Interviewer: What is the target?

Designer: A sulfurtransferase from a Chloroflexota bacterium, possibly just one domain. The site combines loops with nearby helix and strand residues. Every structure and binding effect here is computed, with nothing measured.

Interviewer: The target sequence is MVVGYDAEGGHHAARLWLALRRFGHDRMAVMEGGIQKWIAEGRSLETGDRSLDTPAVFTPRPRERVVASKADVLAAVRSGDPWLLDVRRDAEFTGAENRAARGGHIPGAVNIPWKDALKEDWTLRDADELEDFYTNAGFGPETSTITYCQAGVRAAFTHLVLTALGHDDVRTYDGSWEEWGNDPAVPIITGRS

The starting binder, a nanobody, is QVQLQESGGGLVQPGGSLRLSCAASGDISRFYVLGWYRQSPGKQRELVATIAKNGTIKHVYSVKGRFTISRENAKNAWYLQMNSLKPEDTGVYYCHASLSRRDDSWGQGTQVTVSS

In silico complex, binder last:
């Protein structure tokens, strides 16, 4: 359940981390609509009749605080803030693979595939390793971040990982490349930069 | 606190080039993000470019292809190479470094003026 959180304490982060580990296991079958769907449902990520050992107090954050619009992303392109995090595969980022009118990425975006948070057995990497991994790429706890992917689902996973690591200002662009790559009026970049 | 000092600003004609340098009083390899910001008259300070600890570079769209950020950890310095300068690039340029959590440092600023 606890897919979202507020700044109430460290116990929420640990419970979110446990939920994310189980989510990585079950994700293939279930996750749709990105992080907003998870928050709106307000339910445990554990399936069946299992739950976290300690009930999590979940206060859903308003949609405008966890979802970014195309306009928000355009503003970030111009200002460089929030940082844009493309969680797609390298080939999608460069435009070598394309499932829209145009391939590539949003100007200024940094590419970190969502799977980089996972070990080979689909469990999450250790929190300390992930904190260093994202921080060393410029995404520290104080960094304002907008995640995106093709349709918002992979972006929601990374959004929750960052939230569990203590990042306070993370949003998902749920329109993602499906919206951006099909809009001829917005700028795109091909290649790695 | 690490002290930061910019240099390399000045007056240049449109189309010209400048190279800004930021010198730090301490080891820059510990910063997770090194950056350049600028402030035009009457406007808020805005990001220009950053380089992360792992080498990841980010530029705002308006300077893409014209400006290049780089770093030299051995010299405790990082740089902004500015090519094809335009009048709208005029402003005070600040270097910035983010240490872990809430700890960051700013330089005092160097003036860049692009005018014919």
């Amino acid at each position: 359940m606890v897919v979202g959180y507020d700044a109430e304490g460290g116990h929420h982060a640990a419970r979110l981390w446990l939920a994310l580990r189980r989510f990585g296991h079950d994700r293939m079958a279930v996750m749709e609509g990105g992080i907003q769907k998870w928050i709106a449902e307000g339910r445990s990520l554990e399936t069946g009749d299992r739950s976290l050992d300690t009930p999590a107090v979940f206060t859903p954050r308003p949609r405008e605080r966890v979802v970014a619009s195309k306009a928000d992303v355009l503003a970030a392109v111009r200002s460089g803030d929030p940082w844009l995090l493309d969680v797609r595969r390298d080939a999608e980022f460069t435009g070598a693979e394309n499932r829209a009118a145009r391939g590539g990425h949003i100007p200024g975006a940094v590419n970190i595939p969502w799977k980089d948070a996972l070990k080979e057995d689909w469990t999450l990497r250790d929190a300390d390793e992930l904190e260093d991994f994202y921080t060393n790429a410029g995404f520290g706890p104080e960094t304002s971040t907008i995640t995106y992917c093709q349709a918002g689902v992979r972006a929601a996973f990374t959004h929750l990982v960052l939230t569990a690591l203590g990042h306070d200002d993370v949003r998902t662009y749920d329109g993602s490349w499906e919206e951006w790559g099909n809009d001829p009026a917005v700028p795109i970049i091909t290649g790695r930069s | 606190q690490v002290q930061l000092q910019e240099s390399g600003g000045g007056l240049v004609q449109p189309g010209g080039s400048l190279r800004l340098s930021c010198a730090a009083s301490g080891d820059i390899s510990r910063f997770y993000v090194l950056g350049w910001y600028r402030q035009s008259p009457g406007k808020q300070r805005e990001l220009v470019a950053t380089i992360a600890k792992n080498g990841t570079i980010k530029h705002v769209y308006s300077v893409k292809g014209r400006f290049t950020i780089s770093r030299e950890n051995a010299k405790n310095a990082w740089y902004l190479q500015m090519n094809s300068l335009k009048p709208e690039d005029t402003g005070v340029y600040y270097c910035h470094a983010s240490l872990s959590r809430r700890d960051d440092s700013w330089g005092q600023g160097t003036q860049v003026t692009v005018s014919s």

With each chain numbered sequentially, how do they meet?

Designer: The binder's CDR1 lies near the target's Gly138, CDR2 spans Trp83, Val110, Asn136 and Ala137, and the framework touches Gly80, Pro107, Pro187 and Ile189. Each step alters the template, meaning the best design so far, and is judged against it.

Interviewer: In CDR1, Tyr32 touches the target's Thr135, Gly138 and Gly140 and hydrogen-bonds to Glu142. In CDR2, Thr50 rests on the target's Trp83. What happens to binding with Tyr32Met and Thr50Glu?

Designer: It likely falls sharply, and no reliable pose emerges. Burying glutamate's charge against tryptophan may be costly, though methionine also gives up a hydrogen bond.

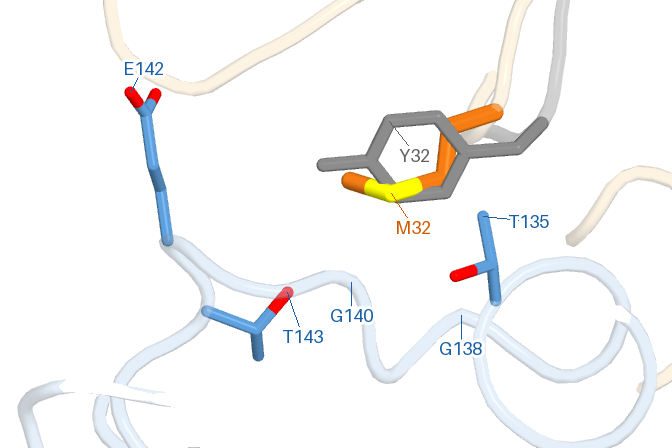
Tyr32Met near Thr135, Gly138 and Glu142, with the old side chain gray, the new one orange and target residues blue. Only one of the repeated predictions is pictured each time, with dashes for its possible hydrogen bonds; the text counts only contacts that most of the models share.

Interviewer: In CDR3, Ser98 grazes the target's Glu142, and Leu99 has no consistent contact. Do Ser98Tyr and Leu99Phe make the binder stick better?

Designer: No, predicted binding worsens. Tyr98 and the binder's Arg101 reach Glu142, but the binder's Lys53 loses its backbone hydrogen bond to the target's Asn136. The added bulk may shift CDR2.

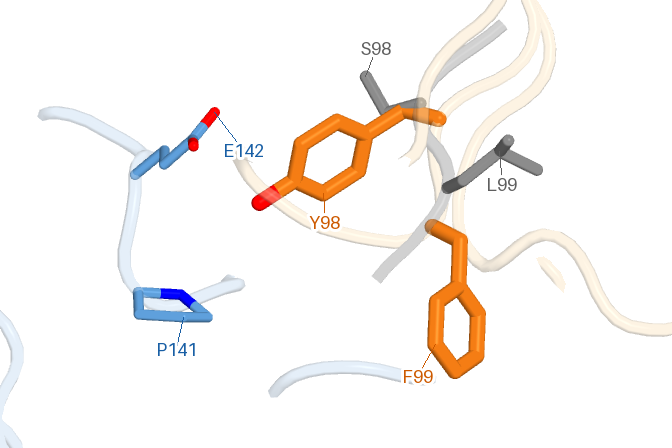
Ser98Tyr and Leu99Phe with the target's Pro141 and Glu142.

Interviewer: In CDR2, Asn54 touches the target's Asn136 and Ala137, bonding backbone to backbone with Asn136. His59 brushes the target's Gly108. What do Asn54Gln and His59Ser do?

Designer: They greatly weaken predicted binding, leaving no dependable pose. Glutamine may fit this turn poorly, but His59Ser could contribute.

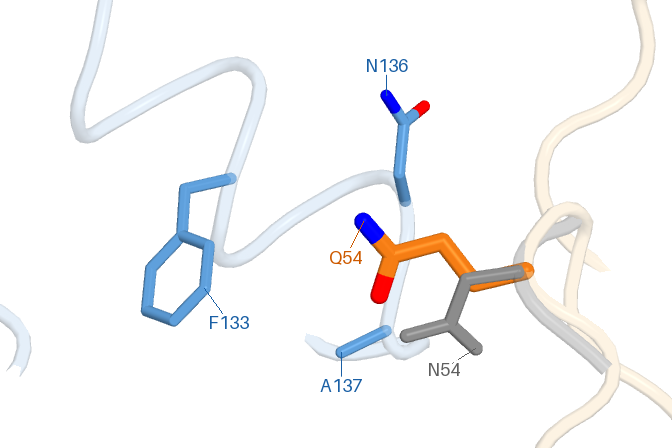
Asn54Gln with the target's Phe133, Asn136 and Ala137.

Interviewer: Thr50 sits on Trp83, while Ile57, also in CDR2, makes no lasting contact. What is expected of Thr50Val and Ile57Leu?

Designer: Probably improved binding, so both enter the template. Val50 keeps the Trp83 contact, Leu57 skims the target's Val110, and Arg101 meets Glu142. Swapping threonine's hydroxyl for a methyl plausibly suits the aromatic surface, though neither change is isolated.

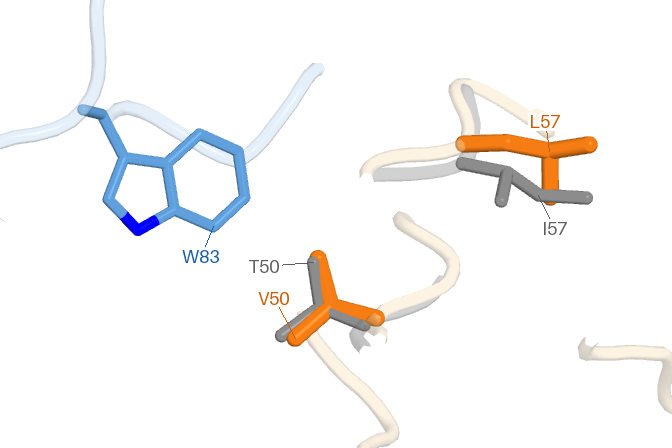
Thr50Val and Ile57Leu with the target's Trp83.

Interviewer: Tyr32 now touches Thr135, Gly138 and Gly140. CDR2's Lys58 lies against the target's Gly80 and Trp83, hydrogen-bonding to Gly80's backbone. What happens with Tyr32His and Lys58His?

Designer: Binding likely goes down. His58 keeps those contacts and adds a bond to Gly108's backbone, but His32 retains only Thr135. Lost coverage there, or lysine's lost charge, may outweigh the gain.

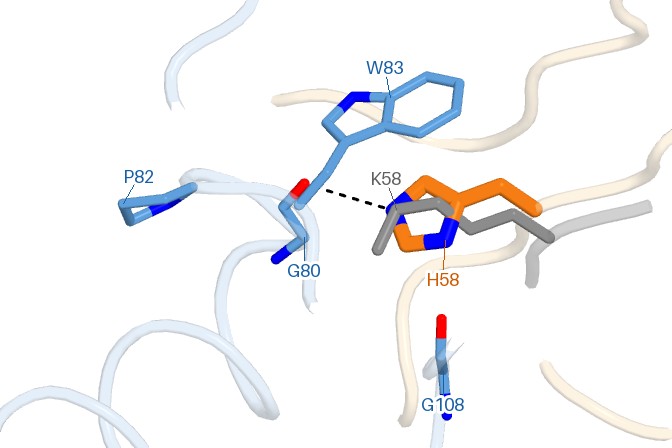
Lys58His with the target's Gly80, Trp83 and Gly108.

Interviewer: Val50 contacts Trp83, and CDR3's Arg101 contacts Glu142. Do Val50Phe and Arg101Glu help the binder stick?

Designer: No, predicted binding is far worse, with no trustworthy pose. Phenylalanine may crowd Trp83, and glutamate would bring negative charge toward Glu142.

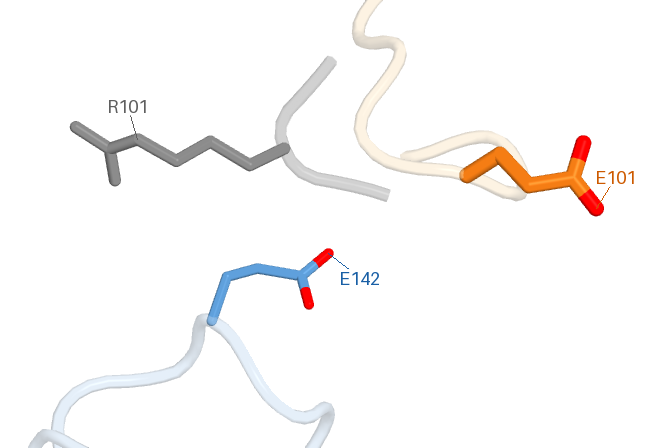
Arg101Glu near the target's Glu142, with the variant overlaid on the earlier pose.

Interviewer: Lys58 contacts Gly80 and Trp83, and Arg101 sits by Glu142. What do Lys58His and Arg101Val do together?

Designer: They weaken modelled binding severely. His58 stays on Trp83 but leaves Gly80 for Gly108 and Val110, while Val101 touches the target's Pro141 and Glu142. Contacts persist, so removing positive charge may be the problem.

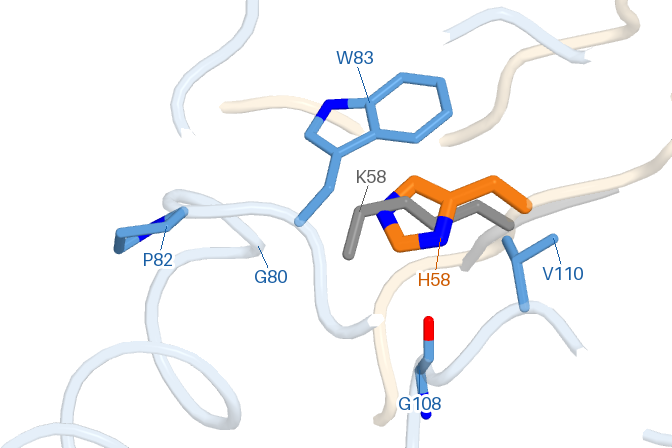
Lys58His with the target's Gly80, Trp83, Gly108 and Val110.

Interviewer: In CDR2, Ala52 rests on the target's Ala137, and Thr56 on Val110. What is the expected outcome of Ala52Asp and Thr56Asp?

Designer: Probably much diminished binding, and no convincing pose appears. Both carboxylates would face nonpolar side chains, which offer little compensation for shedding water.

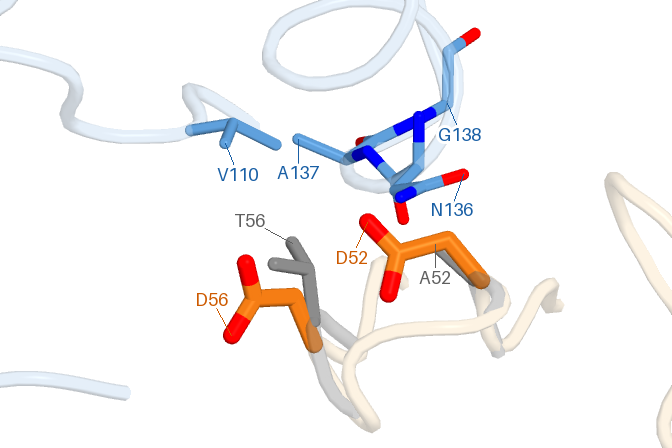
Ala52Asp and Thr56Asp near the target's Val110 and Ala137, superimposed on the earlier pose.

Interviewer: Tyr32 covers Thr135, Gly138 and Gly140. CDR2's Lys53 touches Asn136 and pairs with its backbone. What happens with Tyr32Ile and Lys53Arg?

Designer: Binding likely goes up, and both join the template. Ile32 holds Thr135 and Gly138, so a ring seems unnecessary. Arg53 keeps the backbone pairing and adds a hydrogen bond to Asn136, which may explain the gain.

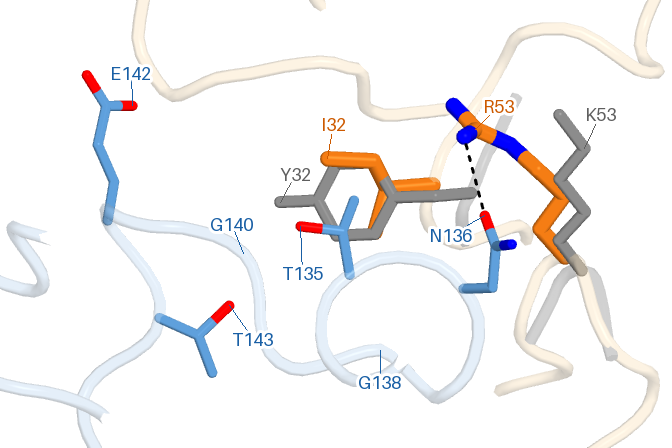
Tyr32Ile and Lys53Arg with the target's Thr135, Asn136 and Gly138.

Interviewer: Arg53 bonds to Asn136, and Lys58 to Gly80. Do Arg53Leu and Lys58Met give a better grip?

Designer: No, predicted binding is much worse, and the pose becomes uncertain. Both replacements lack charge and side-chain hydrogen-bond donors, which these polar partners probably need.

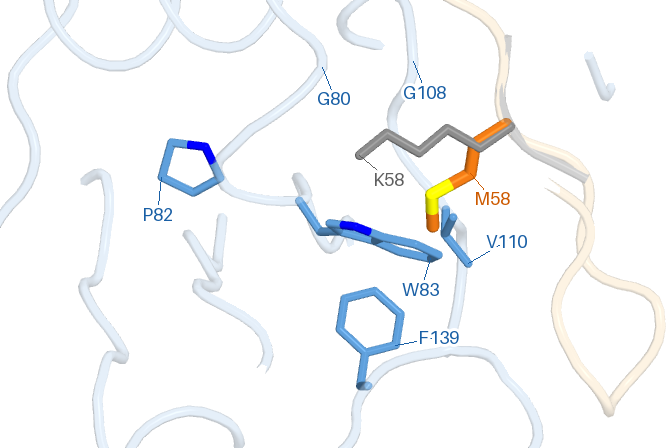
Lys58Met near the target's Gly80 and Trp83, with the variant placed on the earlier pose.

Interviewer: Leu57 has no stable contact in this template, and CDR3's Arg102 just reaches Glu142. What do Leu57Arg and Arg102His do?

Designer: They weaken predicted binding. Neither new residue engages the target consistently, and Lys58 no longer nestles against Gly80. The effect may be indirect, as the contacts explain little.

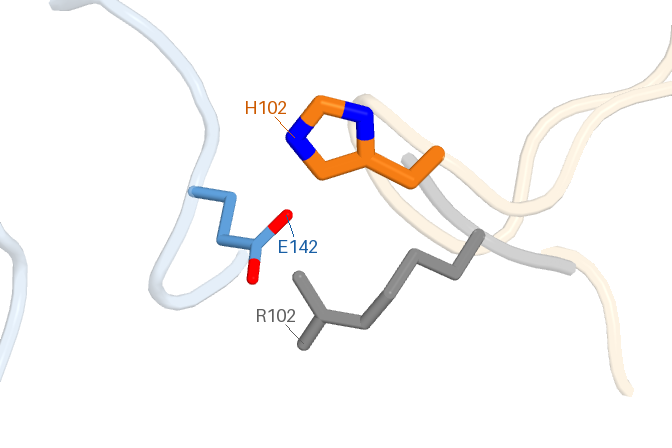
Arg102His with the target's Glu142.

Interviewer: Val50 lies on Trp83, and Arg53 bonds to Asn136. What should we expect from Val50Thr and Arg53Lys, which restore the starting residues?

Designer: Probably greatly diminished binding. Thr50 still touches Trp83, and Lys53 keeps the backbone pairing, but the extra Asn136 bond disappears. That supports valine and arginine as a pair without apportioning credit.

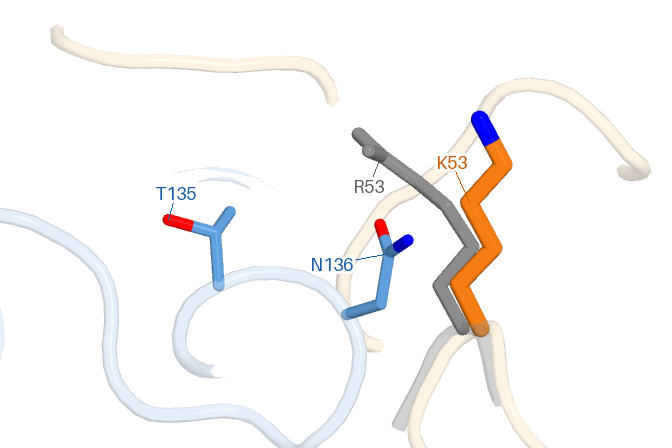
Arg53Lys with the target's Thr135 and Asn136.

Interviewer: Ile32 touches Thr135 and Gly138, while CDR3's Asp104 has no regular partner. What happens with Ile32Arg and Asp104Glu?

Designer: Binding likely rises, and both are carried forward. Arg32 preserves the packing and hydrogen-bonds to the target's Thr143 and Gly138's backbone. Its long stem and polar tip are the likelier cause, since Glu104 makes no steady contact, but the changes aren't separated.

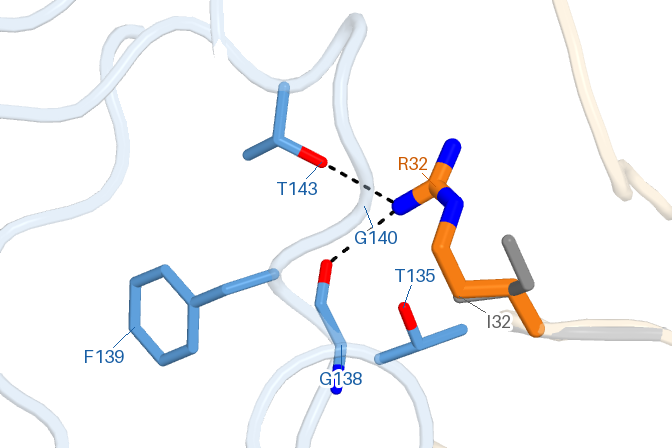
Ile32Arg with the target's Thr135, Gly138 and Thr143.

Interviewer: Asn54 touches Asn136 and Ala137, and Lys58 touches Gly80 and Trp83. Do Asn54Ser and Lys58Gln make it stick better?

Designer: No, computed binding drops steeply. Ser54 adds a bond to Asn136's backbone but loses Ala137, which Thr56 picks up. Gln58 still bonds to Gly80 and touches Trp83, but no longer packs against Gly80. Hydrogen bonds alone apparently can't replace the original fit and charge.

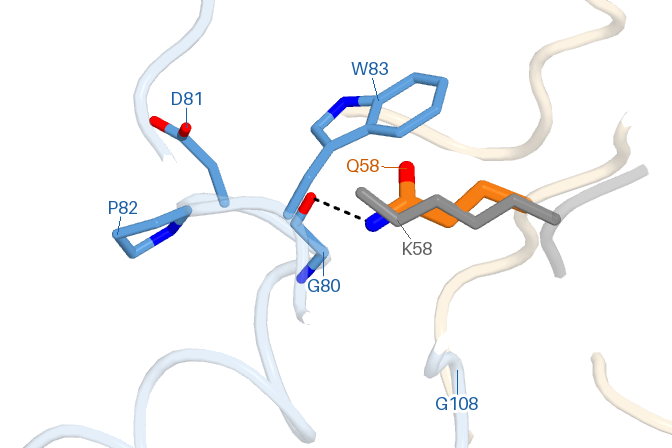
Lys58Gln with the target's Gly80 and Trp83.

Interviewer: Val50 sits against Trp83, and Asn54 pairs with Asn136's backbone. What do Val50Ile and Asn54Pro do?

Designer: They markedly weaken predicted binding, and the binder adopts a different pose, with Ile50 on Pro107 and Pro54 on Trp83. Proline lacks a backbone NH and constrains the loop, which may disrupt the pairing. Isoleucine's extra bulk could also matter.

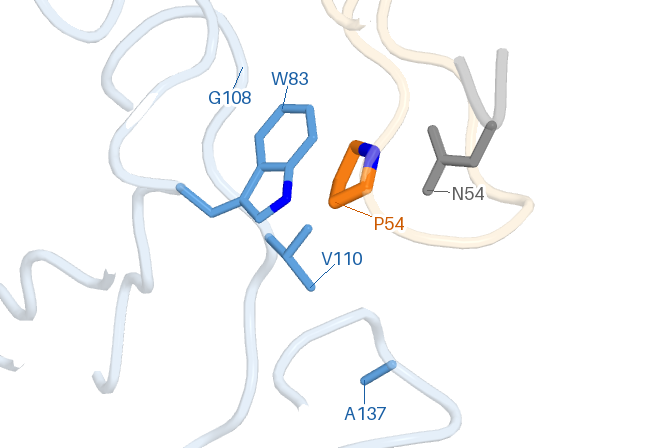
Asn54Pro near the target's Trp83, Val110 and Ala137, with the old binder overlaid on the new pose.

Interviewer: Which design comes out best overall?

Designer: The template carrying Tyr32Arg, Thr50Val, Lys53Arg, Ile57Leu and Asp104Glu. Its predicted binding is far better than the start's, and the interface is confidently modelled.

Its sequence is QVQLQESGGGLVQPGGSLRLSCAASGDISRFRVLGWYRQSPGKQRELVAVIARNGTLKHVYSVKGRFTISRENAKNAWYLQMNSLKPEDTGVYYCHASLSRRDESWGQGTQVTVSS

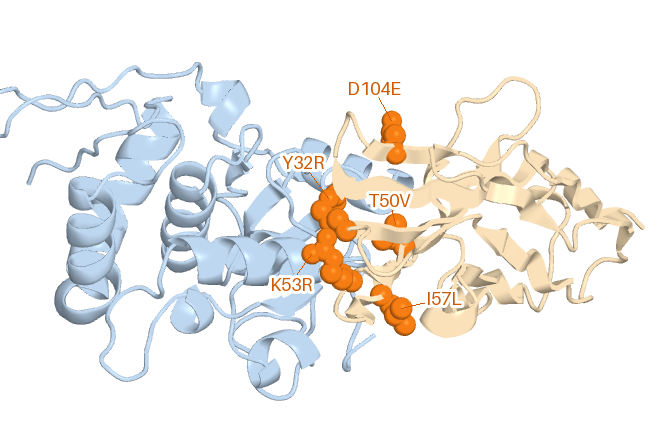
The final complex, with the target pale blue, the binder pale orange and side chains differing from the start as orange spheres.

Interviewer: So what does this target want from a binder?

Designer: The predictions favor compact, uncharged side chains on its nonpolar patch: Val33 and Val50 on Trp83, Ala52 on Ala137, and Thr56 on Val110. The framework's Leu47, Tyr61 and Lys64 extend the interface, though they go untested.

Around that patch, they favor long, positive hydrogen-bond donors: Arg32 at Gly138 and Thr143, Arg53 at Asn136, and Lys58 at Gly80. Arg101 fits too, forming salt bridges with the target's Glu142 and Asp168 in the final model. Asn54 is best kept, with its backbone paired to Asn136.

Because changes come in pairs, individual blame is uncertain. Still, the predictions argue against acids at binder positions 50, 52, 56 and 101, extra bulk at 50 or at 98 and 99, and replacing Asn54 or Lys58.